The target was a beta-hydroxyacyl-ACP dehydratase from Betaproteobacteria, or possibly one domain of it.

Target sequence: MTRISFTFEADHPAFAGHFPGRPIVPGVQLLDRVEKIAEFECGPCELKVAKFLSPAGPGELLDLEYSVEDGLLSFEIRCGDRRIATGRFSSRTS

Starting nanobody, numbered sequentially along the chain: QVQLVESGGGLVQAGGSLRLSCTASGRLDDSYRVAWFRQAPGKEREFLATVYWSDGFSYYMDSVKGRFTISRDKGKNTVYLQMDSLKPEDTAVYYCTARSRARGLRDYWGQGTQVTVSS

Structure prediction before any mutation:
Amino acid sequence: MTRISFTFEADHPAFAGHFPGRPIVPGVQLLDRVEKIAEFECGPCELKVAKFLSPAGPGELLDLEYSVEDGLLSFEIRCGDRRIATGRFSSRTS
Amino acid sequence: QVQLVESGGGLVQAGGSLRLSCTASGRLDDSYRVAWFRQAPGKEREFLATVYWSDGFSYYMDSVKGRFTISRDKGKNTVYLQMDSLKPEDTAVYYCTARSRARGLRDYWGQGTQVTVSS
């Protein structure tokens, strides 16, 4: 089980058009970050499942917890006690 | 082939700061990530932080978040580790490493730079 932290800065291009006055991190941007990590852990991979549980905003410190077993990366993203997203990536190795 | 050279280590008092540099001999392309590790005497090598060359996405282990900042400067082909609020427990040899998705996950490592934090 590995735990790391990251943040989307308020000036990140993903926030433009993602809701004037209420910027949120698009779910695809959260998954892009996890996919980068999964590719370095397992090589090329594909998303098997994702659940988006609550929104994340600019500047919030996000904690990613993940584990890797036999080419499968399982993850959860939290902001403090708030669950943001969960899911799994699997290695494509073919 | 990428060769990495760390610099910026030294002796510093607790509470002080240092900035480490990691300069690559070949150009890093957008398939690379660069990370910092450290190894204290008698301990295993510890991952600290990573930055992606393409877009600057960075992440940190809990032990250093809030104190250490990783960044990269594409123009200088260099990655930095800014270390603030240093503690004696941060004493170690610091290594940078680069890995490319395109090259079969091979890690390239530098020779390390010593950081010593005195109480």
């Amino acid at each position: 089980m590995t735990r790391i932290s990251f943040t989307f800065e308020a000036d990140h291009p993903a926030f433009a058009g993602h809701f004037p006055g209420r910027p949120i991190v698009p779910g695809v941007q959260l998954l892009d970050r996890v996919e980068k990590i999964a590719e370095f852990e397992c090589g090329p991979c594909e998303l098997k499942v994702a659940k988006f549980l609550s929104p994340a905003g600019p500047g919030e410190l996000l904690d990613l917890e993940y584990s890797v077993e036999d080419g499968l990366l399982s993850f959860e993203i939290r902001c403090g006690d708030r669950r943001i997203a969960t899911g799994r990536f699997s290695s494509r190795t073919s | 082939q990428v060769q990495l050279v760390e610099s910026g280590g030294g002796l510093v008092q607790a509470g002080g700061s240092l900035r480490l540099s990691c300069t690559a001999s070949g150009r890093l392309d957008d398939s690379y990530r660069v990370a910092w590790f450290r190894q204290a005497p008698g301990k295993e090598r510890e991952f600290l932080a990573t930055v992606y060359w393409s877009d600057g996405f960075s992440y940190y282990m809990d032990s250093v978040k809030g104190r250490f900042t990783i960044s990269r400067d594409k123009g200088k082909n260099t990655v930095y580790l800014q270390m603030d609020s240093l503690k004696p427990e941060d004493t170690a040899v610091y290594y940078c490493t680069a890995r490319s998705r395109a090259r079969g996950l091979r890690d390239y490592w530098g020779q390390g730079t010593q950081v010593t934090v005195s109480s």

All structures and effects on binding described here were computed, not measured.

The first mutant combined R99->I and L105->I in CDR3, and it ranked lower than the starting design, which remained the baseline. Binder R99 had lain against target F40 and hydrogen-bonded to its backbone, while L105 had only grazed F40. The mutant could not be placed reliably on the target. An isoleucine side chain cannot form that hydrogen bond, but either swap could have caused the decline.

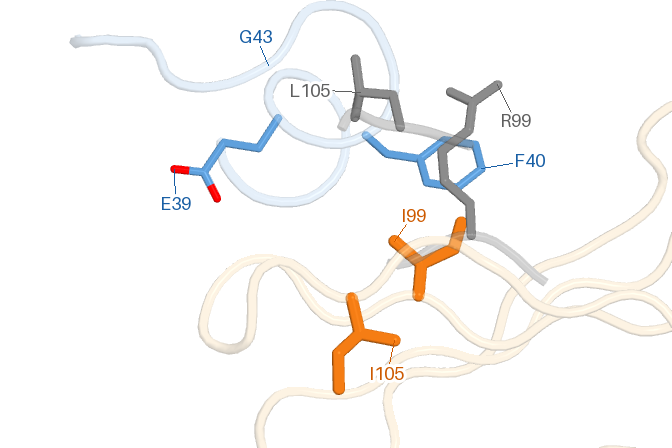
R99->I and L105->I are shown near target E39, F40 and G43, with old side chains in gray, new ones in orange and target residues in blue. These views use one predicted model apiece and draw its polar contacts as dashes; a bond that most other predictions lack is treated as absent in the text.

With Y59->L in CDR2 and R99->Y in CDR3, computed binding went down. Binder Y59 had covered a hydrophobic patch formed by target I4 and I37, and no dependable binding mode emerged after the swaps. Leucine may have covered the patch less well than a ring, although its effect was not separated from that of replacing the arginine beside target F40.

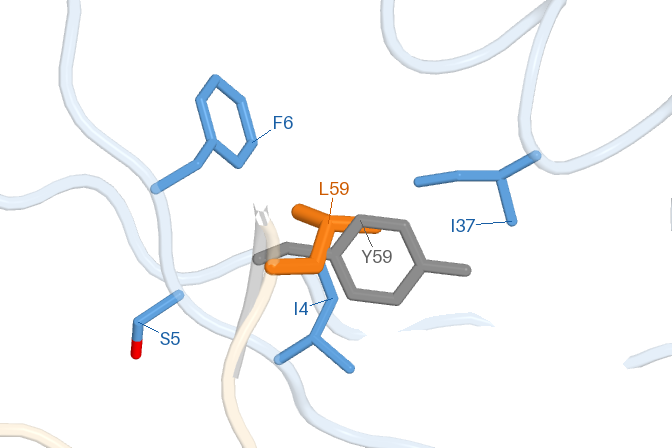
Y59->L is overlaid on the baseline pose beside target I4, S5, F6 and I37.

The pairing of R99->I with R101->Q was predicted to be very harmful. Both binder arginines had rested on target F40, with R99 also bonding to its backbone and R101 forming a salt bridge with target E39. The swaps removed positive charge next to an acidic stretch of the target helix, which may explain why the mutant had no well-defined position.

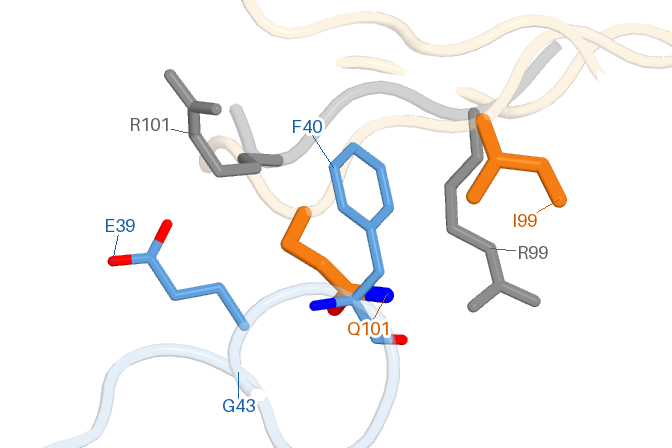
R99->I and R101->Q are superimposed on the baseline pose near target E39, F40 and G43.

A mutant carrying Y32->F in CDR1 and Y59->W was inferior by the score. Binder Y32 had made only marginal contact with target F40, whereas Y59 had sat on target I4 and I37. The new complex was too uncertain to interpret. Tryptophan may have been too bulky for the patch, but the hydroxyl lost at position 32 could also have mattered.

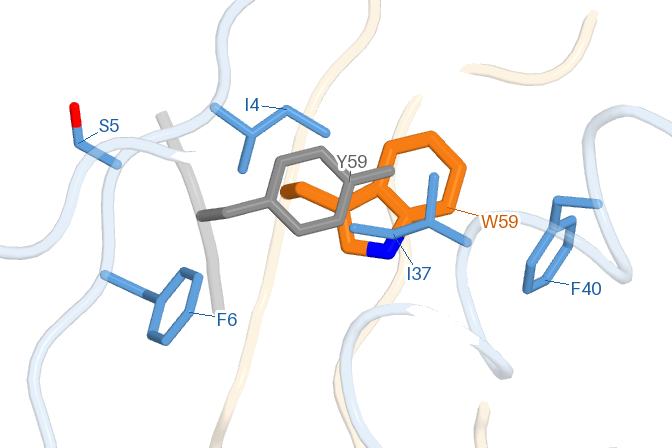
Y59->W is shown with target I4, S5, F6, I37 and F40.

The single CDR2 swap Y52->D made the nanobody less likely to bind, by the model. The tyrosine had leaned on target K36 and F40 and hydrogen-bonded to the K36 backbone. Although aspartate might seem a natural partner for lysine, it is much shorter and offers little nonpolar surface. It probably could not replace those contacts, and no convincing complex was obtained.

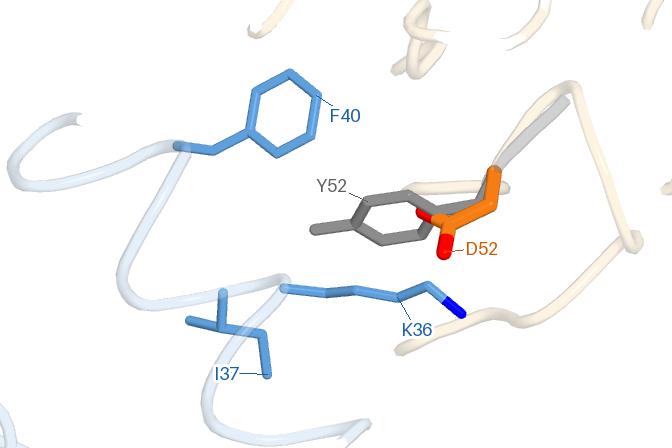
Y52->D is laid onto the baseline pose next to target K36, I37 and F40.

The swap R33->K in the binder's CDR1 ranked higher, and this mutant became the baseline. Lysine lay against target F40 just as arginine had, retaining a positive charge and an aliphatic stem suited to an aromatic neighbor. The contacts did not reveal why it was preferred.

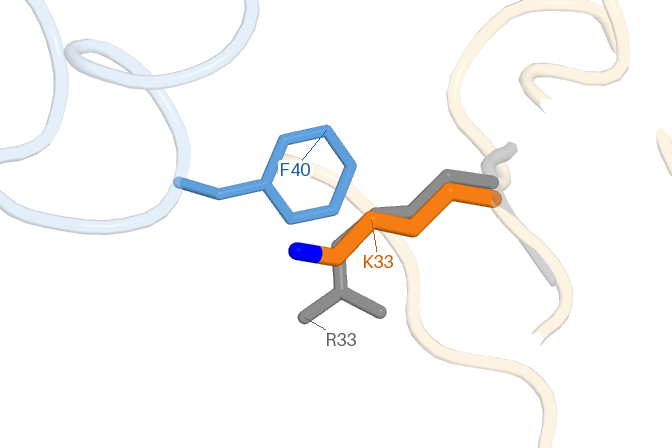
Binder R33->K is shown beside target F40.

On this new baseline, Y59->V sent computed binding sharply down. The tyrosine had spanned target I4 and I37, and with valine the nanobody lacked a reliable placement. Valine is hydrophobic but short and branched, so the result suggested that the patch required reach or a broad ring face as well as nonpolar character.

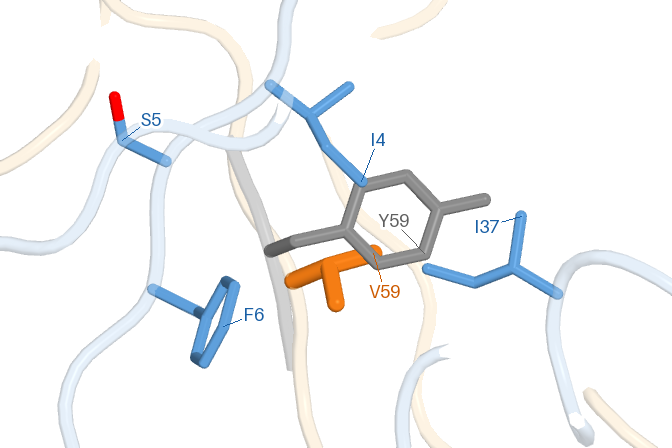
Y59->V is shown against target I4, S5, F6 and I37.

The CDR2 swap S58->A was predicted to be helpful and was carried forward with R33->K. Serine and alanine alike only brushed target S5 and F6, so no new contact accounted for the gain. Because the position lay between binder F57 and Y59, a small nonpolar residue may have helped the backbone present those rings.

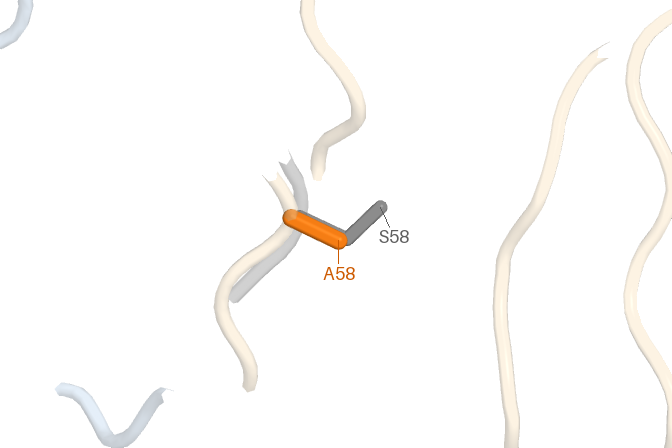
Binder S58->A is shown with no target residue near enough to be drawn.

The CDR3 mutant with R99->M and S100->T was superior by the score, and both swaps joined the baseline. Just before the swaps, binder R99 had still rested on target F40 but no longer bonded to its backbone. Methionine touched F40 only lightly, as did both residues at position 100. Nearby, binder R101 gained a hydrogen bond to the F40 backbone and lost its salt bridge with target E39. The benefit may therefore have come from a shift in the loop, and it could not be assigned to either swap alone.

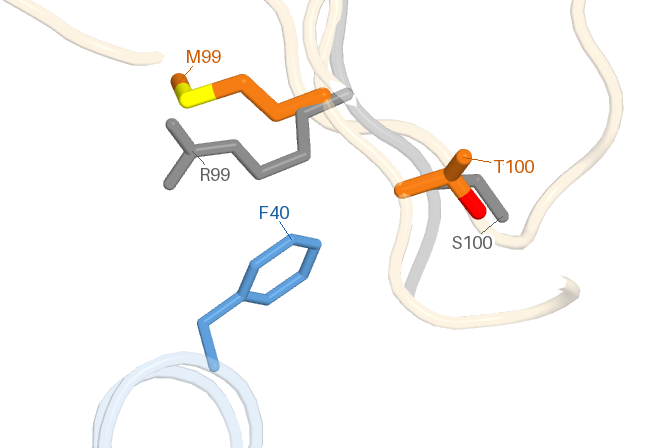
R99->M and S100->T are shown with target F40.

Y52->F was predicted to be harmless, ranking about level with the baseline, which kept its tyrosine. Phenylalanine stayed against target K36 but gave up the backbone hydrogen bond and the contact with target F40. Set beside the aspartate result, this suggested that the ring lying along K36 mattered more than the hydroxyl.

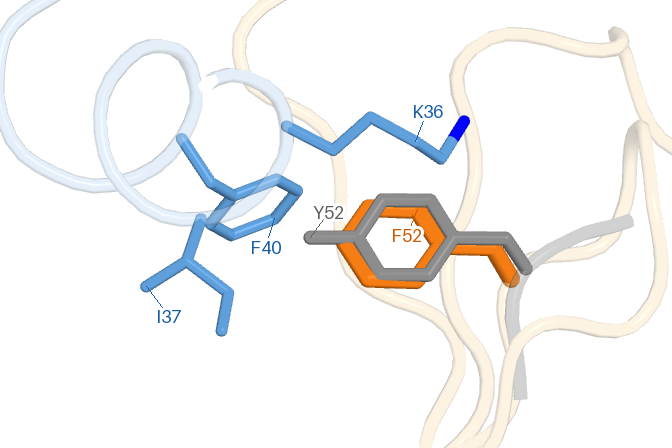
Y52->F is shown alongside target K36, I37 and F40.

Together, F57->I and Y59->G ranked far lower. Binder F57 had nestled against target F6, R33 and I37, while Y59 had covered target I4 and I37. The swaps removed both rings from a largely hydrophobic surface running from strand to helix, and the model found no trustworthy arrangement. Lost packing was a likely cause, perhaps compounded by the flexibility of glycine.

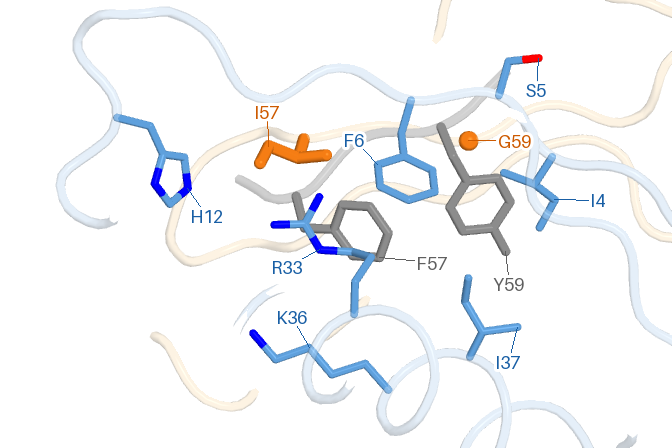
F57->I and Y59->G are shown among target I4, S5, F6, H12, R33, K36 and I37.

Combining Y52->N with D55->E left the nanobody much less likely to bind, by the model. Both original residues had engaged target K36, Y52 through packing and a backbone hydrogen bond, and D55 through a salt bridge. The mutant's position was unresolved. Asparagine lacked the ring, while the longer glutamate may have fitted poorly between K36 and the like-charged target D32.

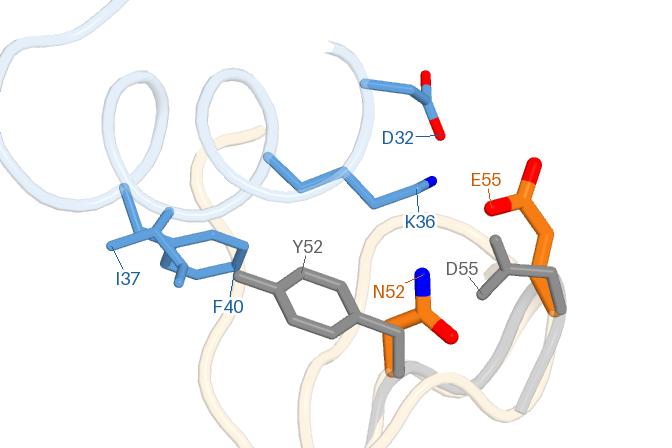
Y52->N and D55->E are overlaid on the baseline pose near target D32, K36, I37 and F40.

Y52->L alone was markedly inferior by the score. Where tyrosine had lain on target K36 and F40, leucine yielded no credible docking. Since phenylalanine had been tolerated, the site appeared to need a flat aromatic side chain, for which a branched aliphatic one was a poor substitute.

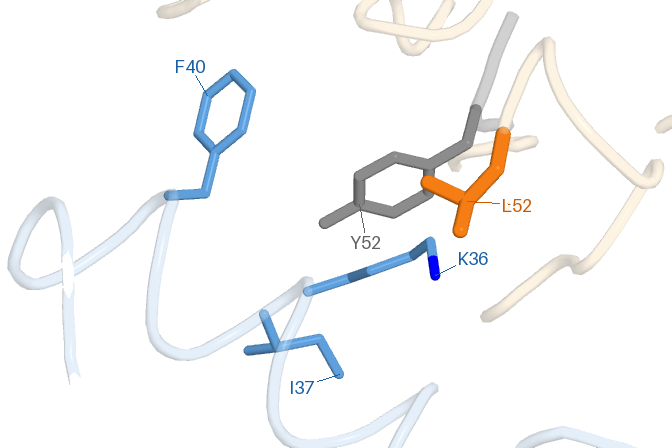
Y52->L is shown next to target K36, I37 and F40.

With A58->V, computed binding went down steeply. Valine skimmed target S5 and F6 just as alanine had, so the contacts did not explain the loss. The preference for alanine over both serine and valine was consistent with a confined site within the binder that suited a methyl group better than a polar or branched side chain.

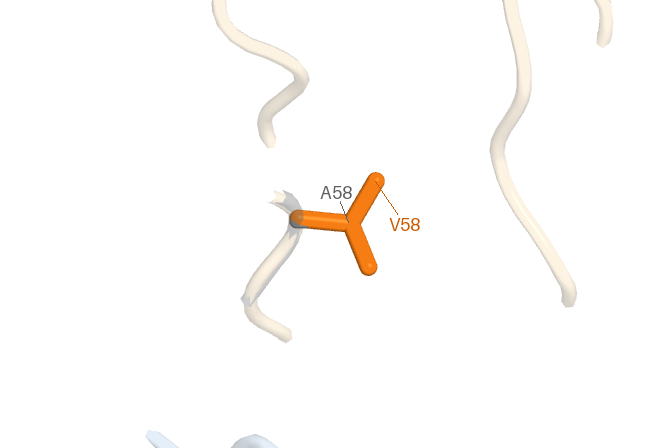
Binder A58->V is shown without target residues, none being close enough to draw.

The mutant bearing D55->Q and T100->F was predicted to be strongly harmful. Binder D55 had formed a salt bridge with target K36 despite lying near target D32, and T100 had been at the fringe of target F40. The nanobody adopted a different pose in which neither new residue kept a consistent target contact. The missing charge, the added bulk or both may have displaced it.

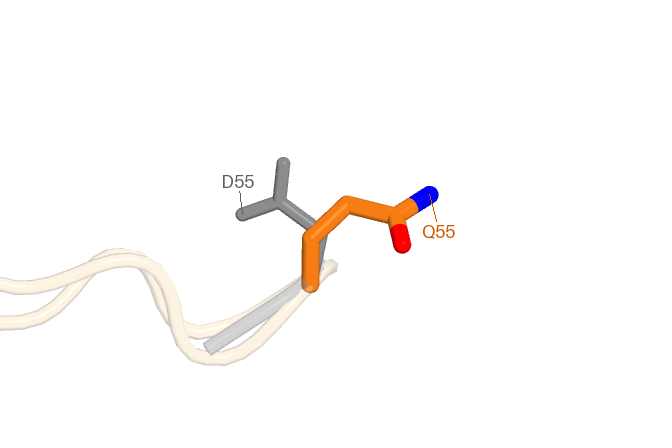
D55->Q is shown with the earlier binder laid onto the new pose and no target residue within drawing range.

F57->D ranked far below the baseline. The phenylalanine had contacted target F6, R33 and I37, and the aspartate mutant could not be positioned with confidence. Any attraction to target R33 was apparently outweighed by losing the ring and bringing a charge up to nonpolar side chains.

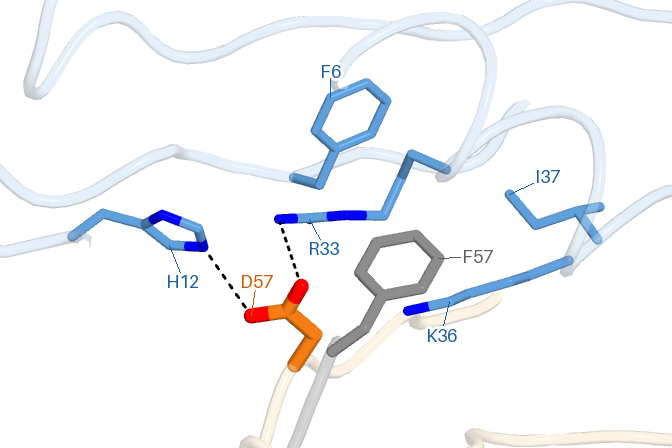
F57->D is shown with target F6, H12, R33, K36 and I37.

Y59->D made binding much less likely, by the model. The tyrosine's packing on target I4 and I37 gave way to an uncertain complex, probably because a short, charged side chain was ill suited to isoleucine neighbors. This agreed with the declines in every other mutant that had replaced Y59.

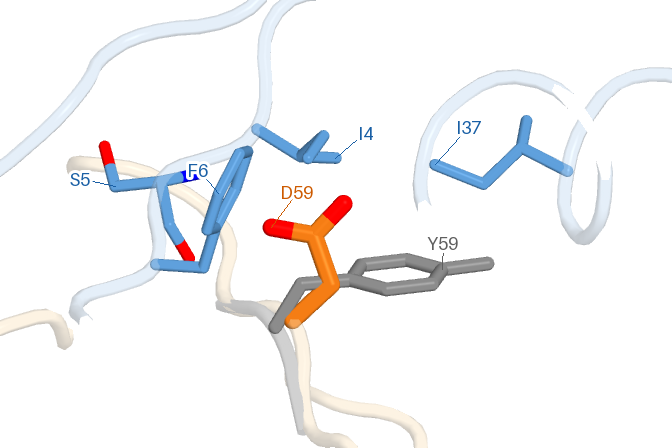
Y59->D is superimposed on the baseline pose by target I4, S5, F6 and I37.

The best design overall carried R33->K, S58->A, R99->M and S100->T. It ranked far higher than the starting nanobody, and its interface was predicted with moderate confidence.

Final sequence: QVQLVESGGGLVQAGGSLRLSCTASGRLDDSYKVAWFRQAPGKEREFLATVYWSDGFAYYMDSVKGRFTISRDKGKNTVYLQMDSLKPEDTAVYYCTAMTRARGLRDYWGQGTQVTVSS

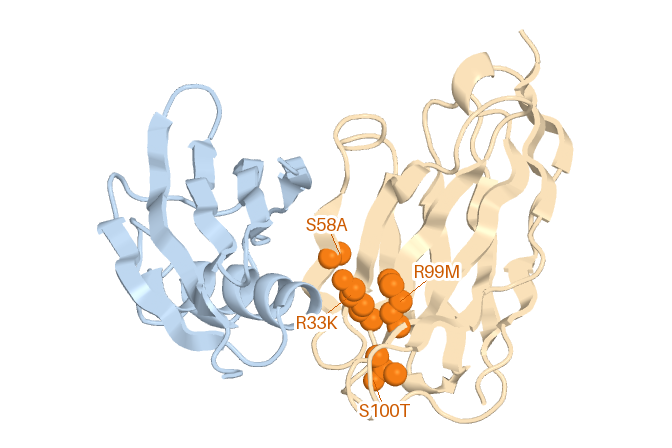
The whole final complex is shown with the target in pale blue, the binder in pale orange and the side chains that differ from the start as orange spheres.

Taken together, the predictions favored a binder built around aromatic side chains in CDR2: tyrosine or phenylalanine at position 52 against target K36, phenylalanine at 57 against target F6, R33 and I37, and tyrosine at 59 over target I4 and I37. Alanine was the best residue tried at 58. Binder D55 supplied a salt bridge to target K36 and appeared worth keeping, although it was only changed alongside other residues.

Around target F40, the predictions favored binder K33 and the pair M99 and T100. In the final design, binder R101 lay against target F40 and G43 and hydrogen-bonded to the backbone of E39, F40 and E41. The framework added a backbone hydrogen bond from Y60 to target S5, and salt bridges from D62 to target R3 and from K65 to target D63, though no swap tested their importance.

The predictions argued against replacing the rings at binder positions 52, 57 and 59 with acidic or aliphatic side chains, and against valine at 58. Tryptophan at 59, isoleucine or tyrosine at 99, phenylalanine at 100 and glutamine at 101 were less certainly to be avoided, since each ranked lower only in combination with another swap.